The target was a DUF4286 domain-containing protein from Bacteroidota. Its binding site spanned several beta strands, a helix and nearby loops.

Target sequence: MILYNVTVNVDKDAETEWLNWMRETHIPDVLATGMFLENKLYRILHDSEDGSINYSVQYFAENMDKLNEYMQVHSKKLQQDVQIKFQDRVVSFRTLLQAVE

Starting minibinder, 85 residues long: EIEIDLENYSIEEVRREIKELNEKELTFIITLPRSDFTEAAVKGLRVIQKAVGRPYFLLSLTSREEGGYTILRFIVELSDENLNN

A model of the two together, with the target as the first chain:
């Protein structure tokens, strides 16, 4: 199982709108691709000095083949949706993790 | 490559460099005082976002430390949709 972790930094004044949109629209759209088994959403407790907030948006892929398909086929459109909605109020980066058994 | 020292840079000069390069794929080398990875990555991305001024895709992010500094390498791809606007 592969964890596709998206670290998102969101402006303080956009936080509530971003959370609502993530829960109601974006996360469902990502899951609807069929590439991930589930999602988890966490606030990162080490806050930024400028008052912006960091979140961990986690998507769990069964294997690297599913994750690669997501990245090749779906990811650009879904990232564009975020950029259209939030423009310069959100930045993000990705980390891939594998469960250690 | 576009080099940015977060302690001493001009956003206008960075924007000028981006225009002069006129490339779809850009590499940024960002230097800042030693920081944890998440903090450094966020600070670097905020500067890149302001400098680029349009949607982009982050293709690569790597980091290293040298003395008292964190040095980040970002590779970004500018959105085709912005090139048409």
């Amino acid at each position: 199982m592969i964890l596709y972790n998206v670290t998102v930094n969101v402006d303080k004044d956009a936080e509530t709108e971003w959370l609502n949109w993530m829960r109601e629209t974006h996360i469902p759209d990502v899951l609807a691709t069929g590439m991930f088994l589930e999602n988890k959403l966490y606030r990162i407790l080490h806050d930024s000095e400028d008052g912006s907030i960091n979140y961990s948006v986690q998507y769990f892929a069964e294997n690297m083949d599913k994750l690669n398909e997501y990245m090749q086929v779906h990811s650009k459109k879904l990232q564009q949706d975020v950029q259209i909605k939030f423009q310069d109020r959100v930045v993000s980066f990705r980390t891939l993790l594998q469960a250690v058994e | 490559e576009i080099e940015i020292d977060l302690e001493n840079y001009s956003i206008e000069e960075v924007r000028r460099e981006i225009k002069e390069l006129n490339e779809k794929e850009l590499t940024f080398i960002i230097t800042l005082p030693r920081s944890d990875f998440t903090e450094a990555a966020v600070k670097g991305l905020r500067v890149i976002q302001k400098a680029v001024g349009r949607p982009y895709f982050l293709l690569s992010l790597t980091s290293r430390e040298e003395g008292g500094y964190t040095i980040l390498r970002f590779i970004v791809e500018l959105s085709d949709e912005n090139l048409n606007n």

Everything said here about binding, structures and outcomes alike, was computed rather than measured. At the start, the binder's second helix and third strand surrounded target Phe93, and that strand also ran beside the target helix carrying Gln80 and Gln83. Each mutant was made from the running best and compared with it. Residues belong to the binder unless assigned to the target.

## Mutant 1

In Thr38Leu + Glu81Tyr + Leu83Tyr, the original helix threonine touched target Phe93, while the two loop residues had no steady partner. Predicted binding was much stronger, and this became the running best. Leu38 reached target Asn54 as well as Phe93. Tyr81 lay against target Gln80 and Ile84, and Tyr83 against target Gln83, Ile84 and Gln87, hydrogen-bonding to that glutamine 83 backbone. The broader interface probably helped, though no single substitution could be credited.

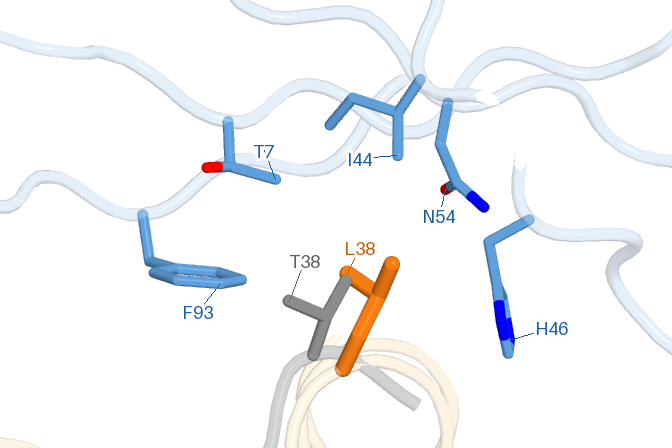
Thr38Leu is shown with the old side chain gray, the new one orange, and target residues, including Asn54 and Phe93, blue. Each close-up shows one of several predicted models, with close polar atoms joined by dashes; the discussion ignores those that don't recur across predictions.

## Mutant 2

Leu45Trp + Arg54Asn + Leu58Asn replaced a helix leucine on target Val91 and Phe93, a loop arginine grazing target Gln83, and a strand leucine on target Phe93. The combination was predicted to be very harmful. No reliable pose emerged; tryptophan may have crowded the hydrophobic patch while Asn58 made it more polar.

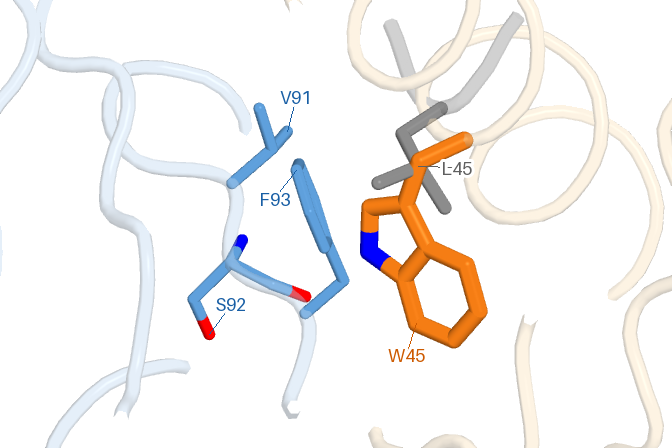
Leu45Trp appears beside target Val91, Ser92 and Phe93.

## Mutant 3

Leu38Phe + Leu45Glu + Arg46Leu + Gln49Arg altered the second helix. Both leucines had touched target Phe93, Arg46 had formed a salt bridge with target Asp11, and Gln49 had hydrogen-bonded to the backbone of target Gln87. Predicted affinity was far lower. The binder could not be placed confidently, perhaps because a charge entered the hydrophobic patch just as a salt bridge was removed.

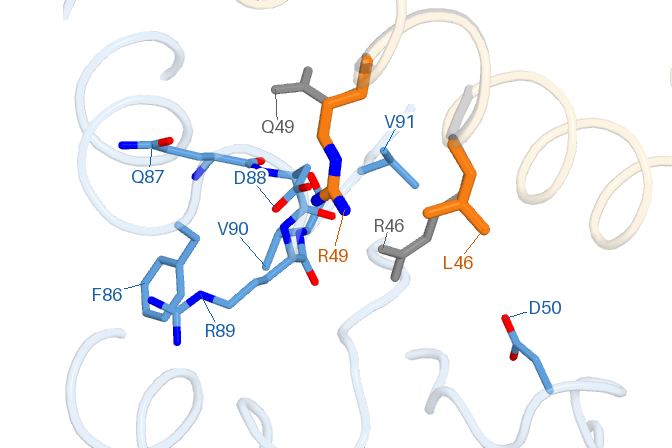
Gln49Arg and Arg46Leu are overlaid on the earlier pose, near target Gln87, Asp88 and Val91.

## Mutant 4

Before Asp36Ser + Leu45Phe + Leu61Phe, the loop aspartate brushed target His46 and both leucines met target Phe93. This mutant was far inferior by the score. Phe45 kept its predecessor's partners, but Phe61 had no steady contact and Leu58 lost target Phe93, suggesting that the larger rings disturbed a close fit.

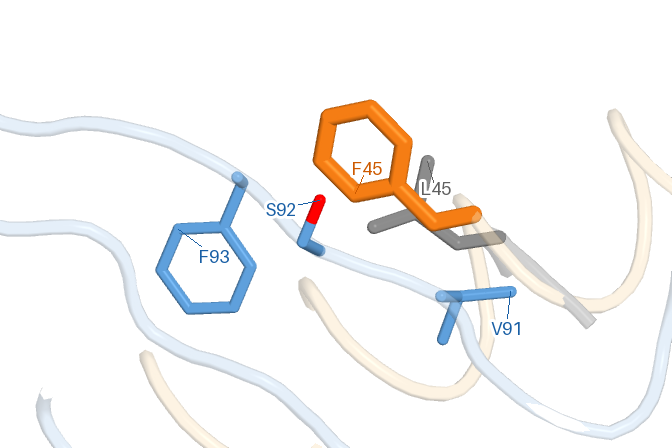
Leu45Phe is drawn with target Val91, Ser92 and Phe93.

## Mutant 5

Phe37Asp + Glu39Asp + Pro55Ala + Leu58Gln changed two neighbors of target Phe93, a helix glutamate beside target Glu49, and a loop proline on target Gln80 and Gln83. The set was predicted to impair binding severely. Asp39 gained a hydrogen bond to target His46, but Asp37 left target Phe93 and Ala55 lost target Gln80. Gln58 still touched the target's ring, though a polar group probably suited it less.

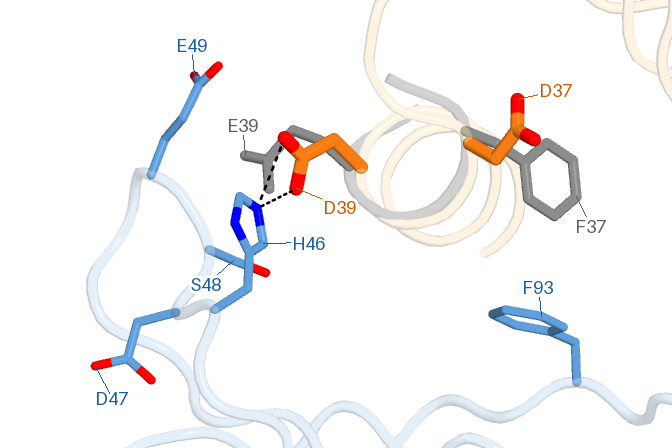
Glu39Asp and Phe37Asp appear with target His46, Glu49 and Phe93.

## Mutant 6

Phe37Leu + Gln49Gly shrank two helix residues, the first touching target Phe93 and the second target Gln87, Asp88 and Val91. Predicted binding was weaker. Neither replacement held a steady contact. The lost packing may have mattered, as may glycine's tendency to destabilize helices.

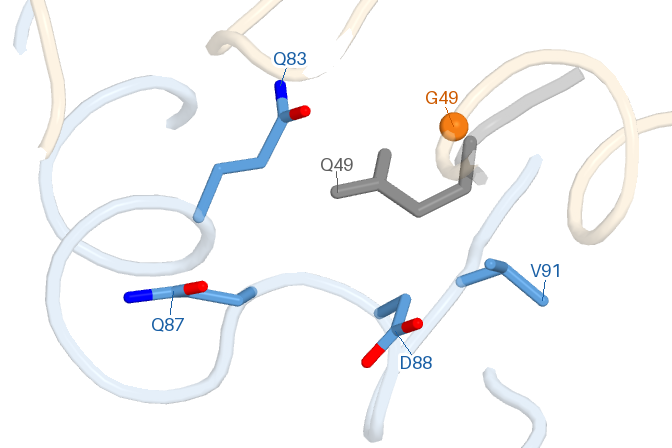
Gln49Gly is shown near target Gln87, Asp88 and Val91.

## Mutant 7

Next came Ile30Val + Lys43Arg + Gln49Ala + Tyr56Met. Ile30, in the second strand, had no steady target contact; Lys43 formed a salt bridge with target Glu49, while Gln49 and the Tyr56 backbone hydrogen-bonded to target Gln87 and Gln83, respectively. Predicted affinity was much lower. Without a dependable pose, contacts could not explain why.

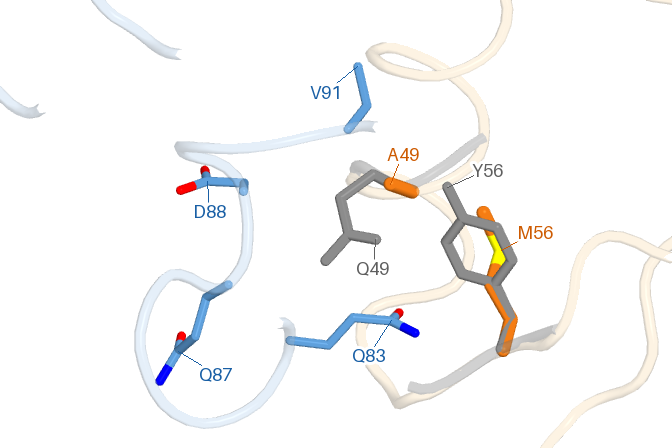
Gln49Ala and Tyr56Met are overlaid on the earlier pose, beside target Gln83, Gln87 and Asp88.

## Mutant 8

Arg46Glu + Phe57Tyr + Tyr81Arg replaced the arginine bonded to target Asn9 and Asp11, a strand phenylalanine on target Lys76 and Gln79, and the tyrosine on target Gln80 and Ile84. Together they were predicted to be highly harmful. The pose was uncertain, but repulsion between Glu46 and target Asp11 was a plausible contributor.

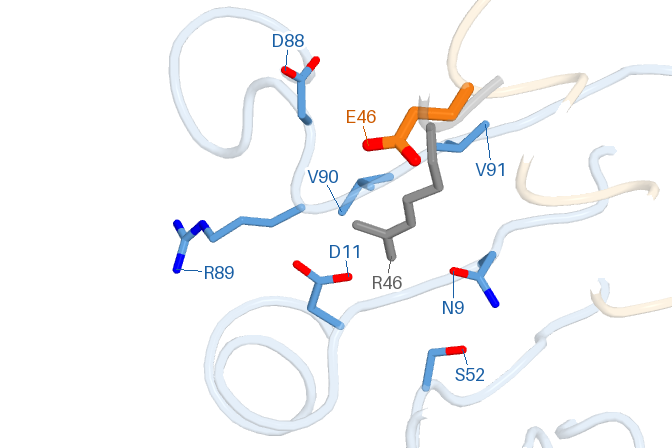
Arg46Glu is drawn among target Asn9, Asp11 and Asp88.

## Mutant 9

In Leu38Ile + Lys43Arg + Asp80Glu, the leucine had touched target Asn54 and Phe93, the lysine had paired with target Glu49, and the loop aspartate had no steady partner. These substitutions were predicted to be harmless, but brought no gain and were not kept. Ile38 made only glancing contacts and Arg43 lost the salt bridge, which therefore seemed dispensable.

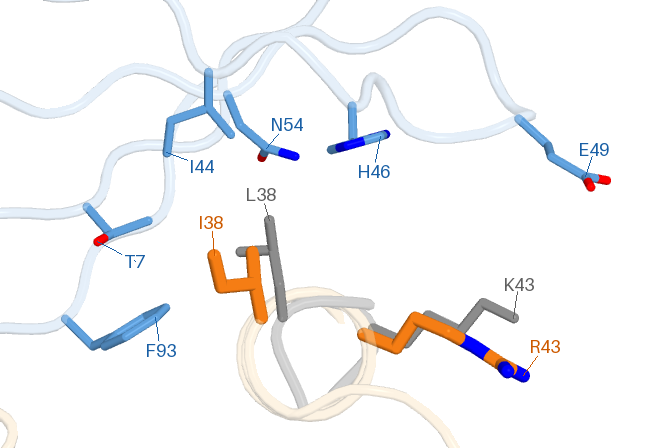
Leu38Ile and Lys43Arg appear with target Glu49, Asn54 and Phe93.

## Mutant 10

Arg46Lys + Tyr56Ile changed the arginine bonded to target Asn9, Asp11 and the backbone of target Asp88 and Arg89, plus a strand tyrosine whose backbone bonded to target Gln83. Predicted affinity was higher, making this the running best. Lys46 kept target Asn9 and Asp11 and traded the backbone bonds for a hydrogen bond to target Ser52 and a salt bridge with target Asp50. Ile56 preserved its backbone bond. Lysine's compact charged tip may have fitted better between the aspartates, though its effect was not isolated.

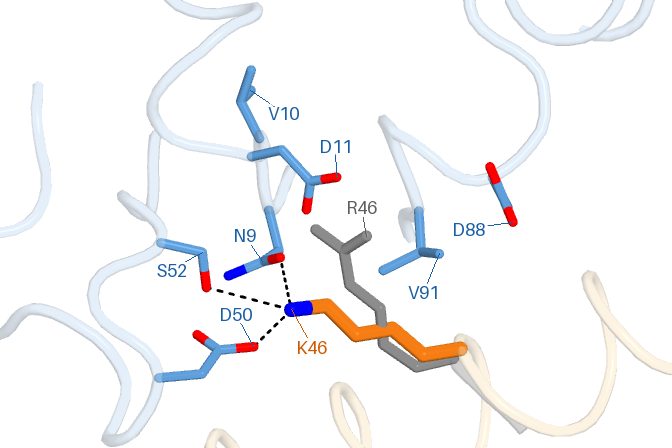
Arg46Lys is shown among target Asn9, Asp11, Asp50 and Ser52.

## Mutant 11

Ala41Trp + Pro55Leu + Leu61Ile involved a helix alanine against target Phe93, the proline on target Gln80 and Gln83, and a leucine now only grazing target Phe93. By the score, the result was far inferior. Trp41 spread across the target's strands, but Leu38 lost target Asn54 and Phe93, and Ile61 had no steady contact. Tryptophan probably gained its contacts by displacing its neighbors.

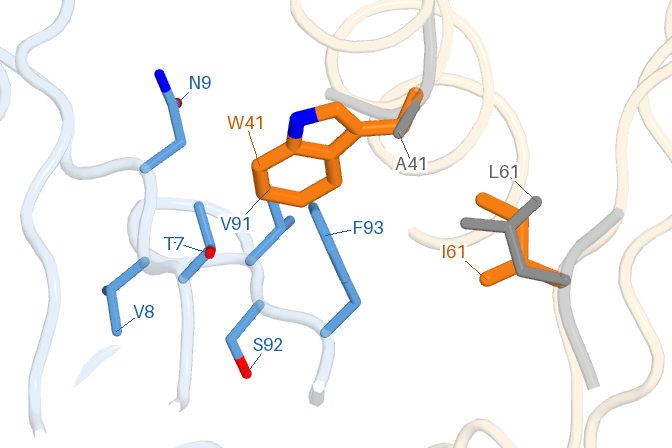
Ala41Trp and Leu61Ile are drawn with target Thr7, Asn9, Val91 and Phe93.

## Mutant 12

Leu61Val + Tyr81Lys exchanged the strand leucine skimming target Phe93 and the loop tyrosine resting on target Gln80 and Ile84. Predicted binding was far weaker. No trustworthy pose was found, but a flexible, charged lysine may have been a poor replacement for a ring over the target's isoleucine.

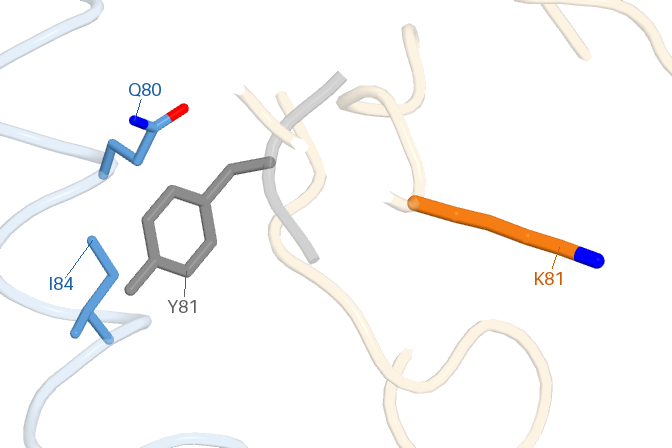
Tyr81Lys is overlaid on the earlier pose, next to target Gln80 and Ile84.

## Mutant 13

Ile56Tyr + Tyr83Asn reverted the strand position bonded to target Gln83 and removed the ring lying on target Gln83, Ile84 and Gln87. The pair was predicted to impair binding greatly. Tyr56 kept the backbone bond, whereas Asn83 merely brushed target Ile84. Asparagine was probably too short to cover this stretch of helix, although the reversion may also have contributed.

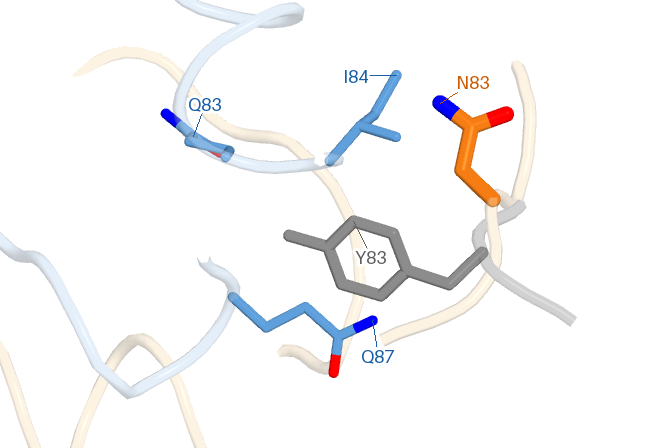
Tyr83Asn appears beside target Gln83, Ile84 and Gln87.

## Mutant 14

Glu17Gln + Leu38Ile + Gln49Arg + Ile56Met followed. Glu17, in the first helix, had no steady partner, Leu38 touched target Asn54 and Phe93, Gln49 bonded to the backbone of target Gln87 and Val90, and Ile56 bonded to target Gln83. Predicted affinity was about the same, so the running best stood. Ile38 touched only lightly, but Arg49 and Met56 preserved those hydrogen bonds, which may explain the tolerance.

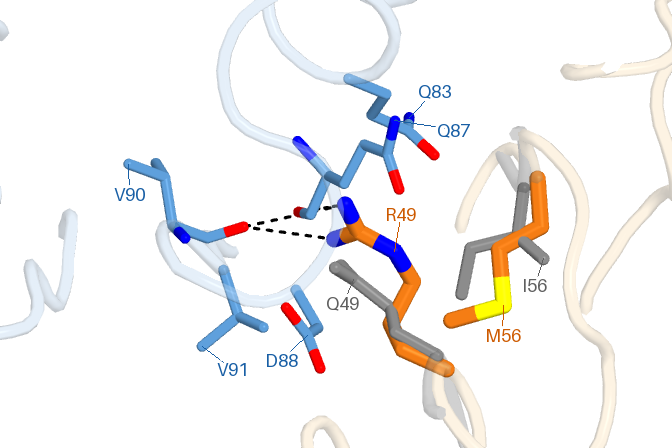
Gln49Arg and Ile56Met are shown with target Gln83, Gln87 and Val90.

## Mutant 15

In Lys43Arg + Gly44Ala + Gln49Ala + Leu59Glu, the lysine had paired with target Glu49 and the glutamine with the target backbone; the helix glycine and strand leucine had no steady partners. The set was predicted to be helpful and became the running best. The salt bridge and the glutamine's hydrogen bonds disappeared, while Ala49 and Lys50 settled against target Asp88. The alanines may have stabilized the helix. Lys43Arg and Gln49Ala had also appeared in mutant 7, so the accompanying substitutions evidently mattered.

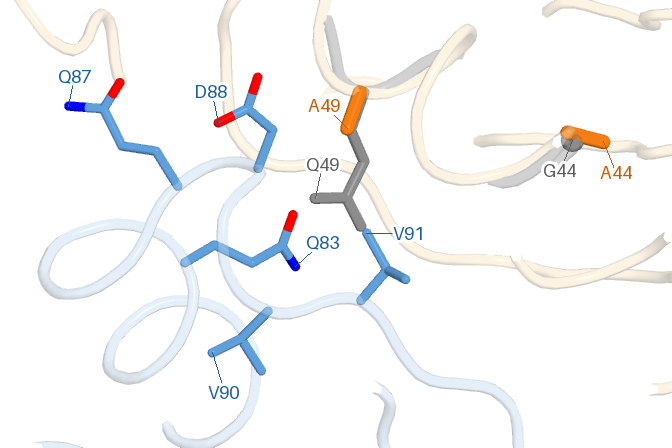
Gln49Ala and Gly44Ala are drawn with target Gln87, Asp88 and Val91.

## Mutant 16

Leu38Thr + Lys46Arg + Phe57His + Tyr83Phe changed the leucine on target Asn54 and Phe93, the lysine between target Asp11 and Asp50, and two rings on the target helix. Predicted binding was much weaker. Thr38 lost target Asn54, Arg46 lost target Asp50 and Ser52, and His57 retained only target Lys76. Phe83 still packed but, lacking a hydroxyl, made no hydrogen bond. These losses probably added up.

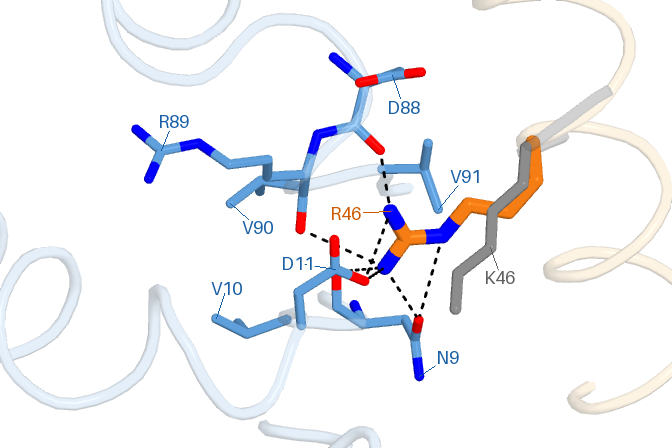
Lys46Arg appears among target Asn9, Asp11, Asp88 and Arg89.

## Mutant 17

Glu17Gln + Asn82Arg altered a first-helix residue and a loop residue, neither in steady contact with the target. The pair was predicted to be harmless but no better, and was not carried forward. Neither new side chain engaged the target, which likely explained the unchanged outcome.

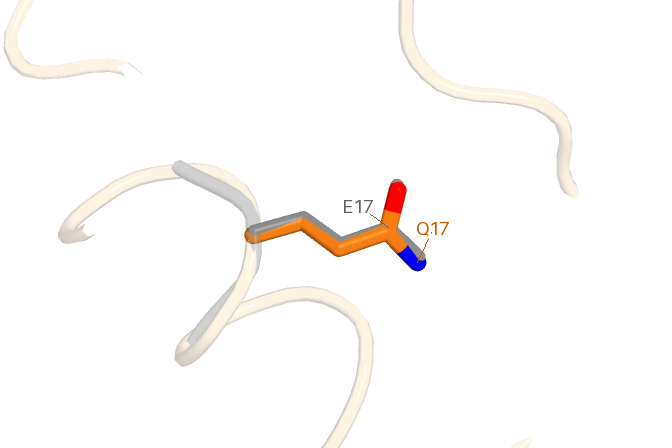
Glu17Gln is shown with no target residue close enough to draw.

## What the predictions favored

The overall best was mutant 15, far superior to the start by the score and with a confidently predicted interface. It carried Thr38Leu + Lys43Arg + Gly44Ala + Arg46Lys + Gln49Ala + Tyr56Ile + Leu59Glu + Glu81Tyr + Leu83Tyr.

Final sequence: EIEIDLENYSIEEVRREIKELNEKELTFIITLPRSDFLEAAVRALKVIAKAVGRPIFLESLTSREEGGYTILRFIVELSDYNYNN

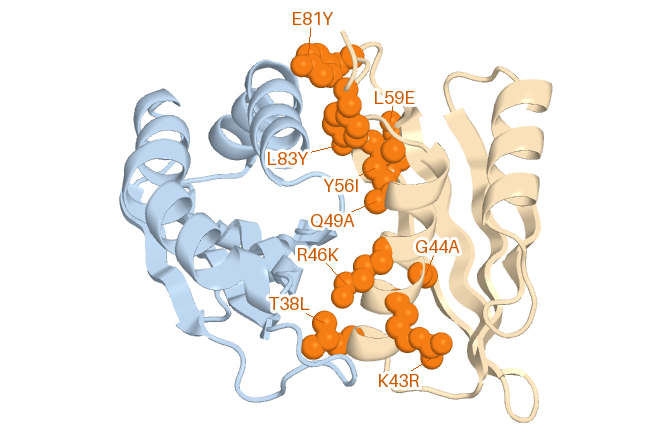
The whole final complex is shown with the target pale blue, the binder pale orange, and side chains that differ from the start as orange spheres.

The predictions favored a snug hydrophobic cluster around target Phe93, built from Phe37, Leu38, a small Ala41, Leu45, Leu58 and Leu61. Beside it, they favored a positive charge at position 46, best seen as a lysine reaching target Asp11 and Asp50. Along the target helix, they favored aromatic rings at 57, 81 and 83, with the Tyr83 hydroxyl available for hydrogen bonding. Position 56 bonded through its backbone and accepted several side chains, while 49 accommodated glutamine, arginine or alanine in suitable combinations.

Because substitutions always came in groups, the features to avoid remained inferences: extra bulk or polarity around target Phe93, loss of the positive charge at 46, glycine in the interface helix, and charged or short polar replacements for the loop tyrosines.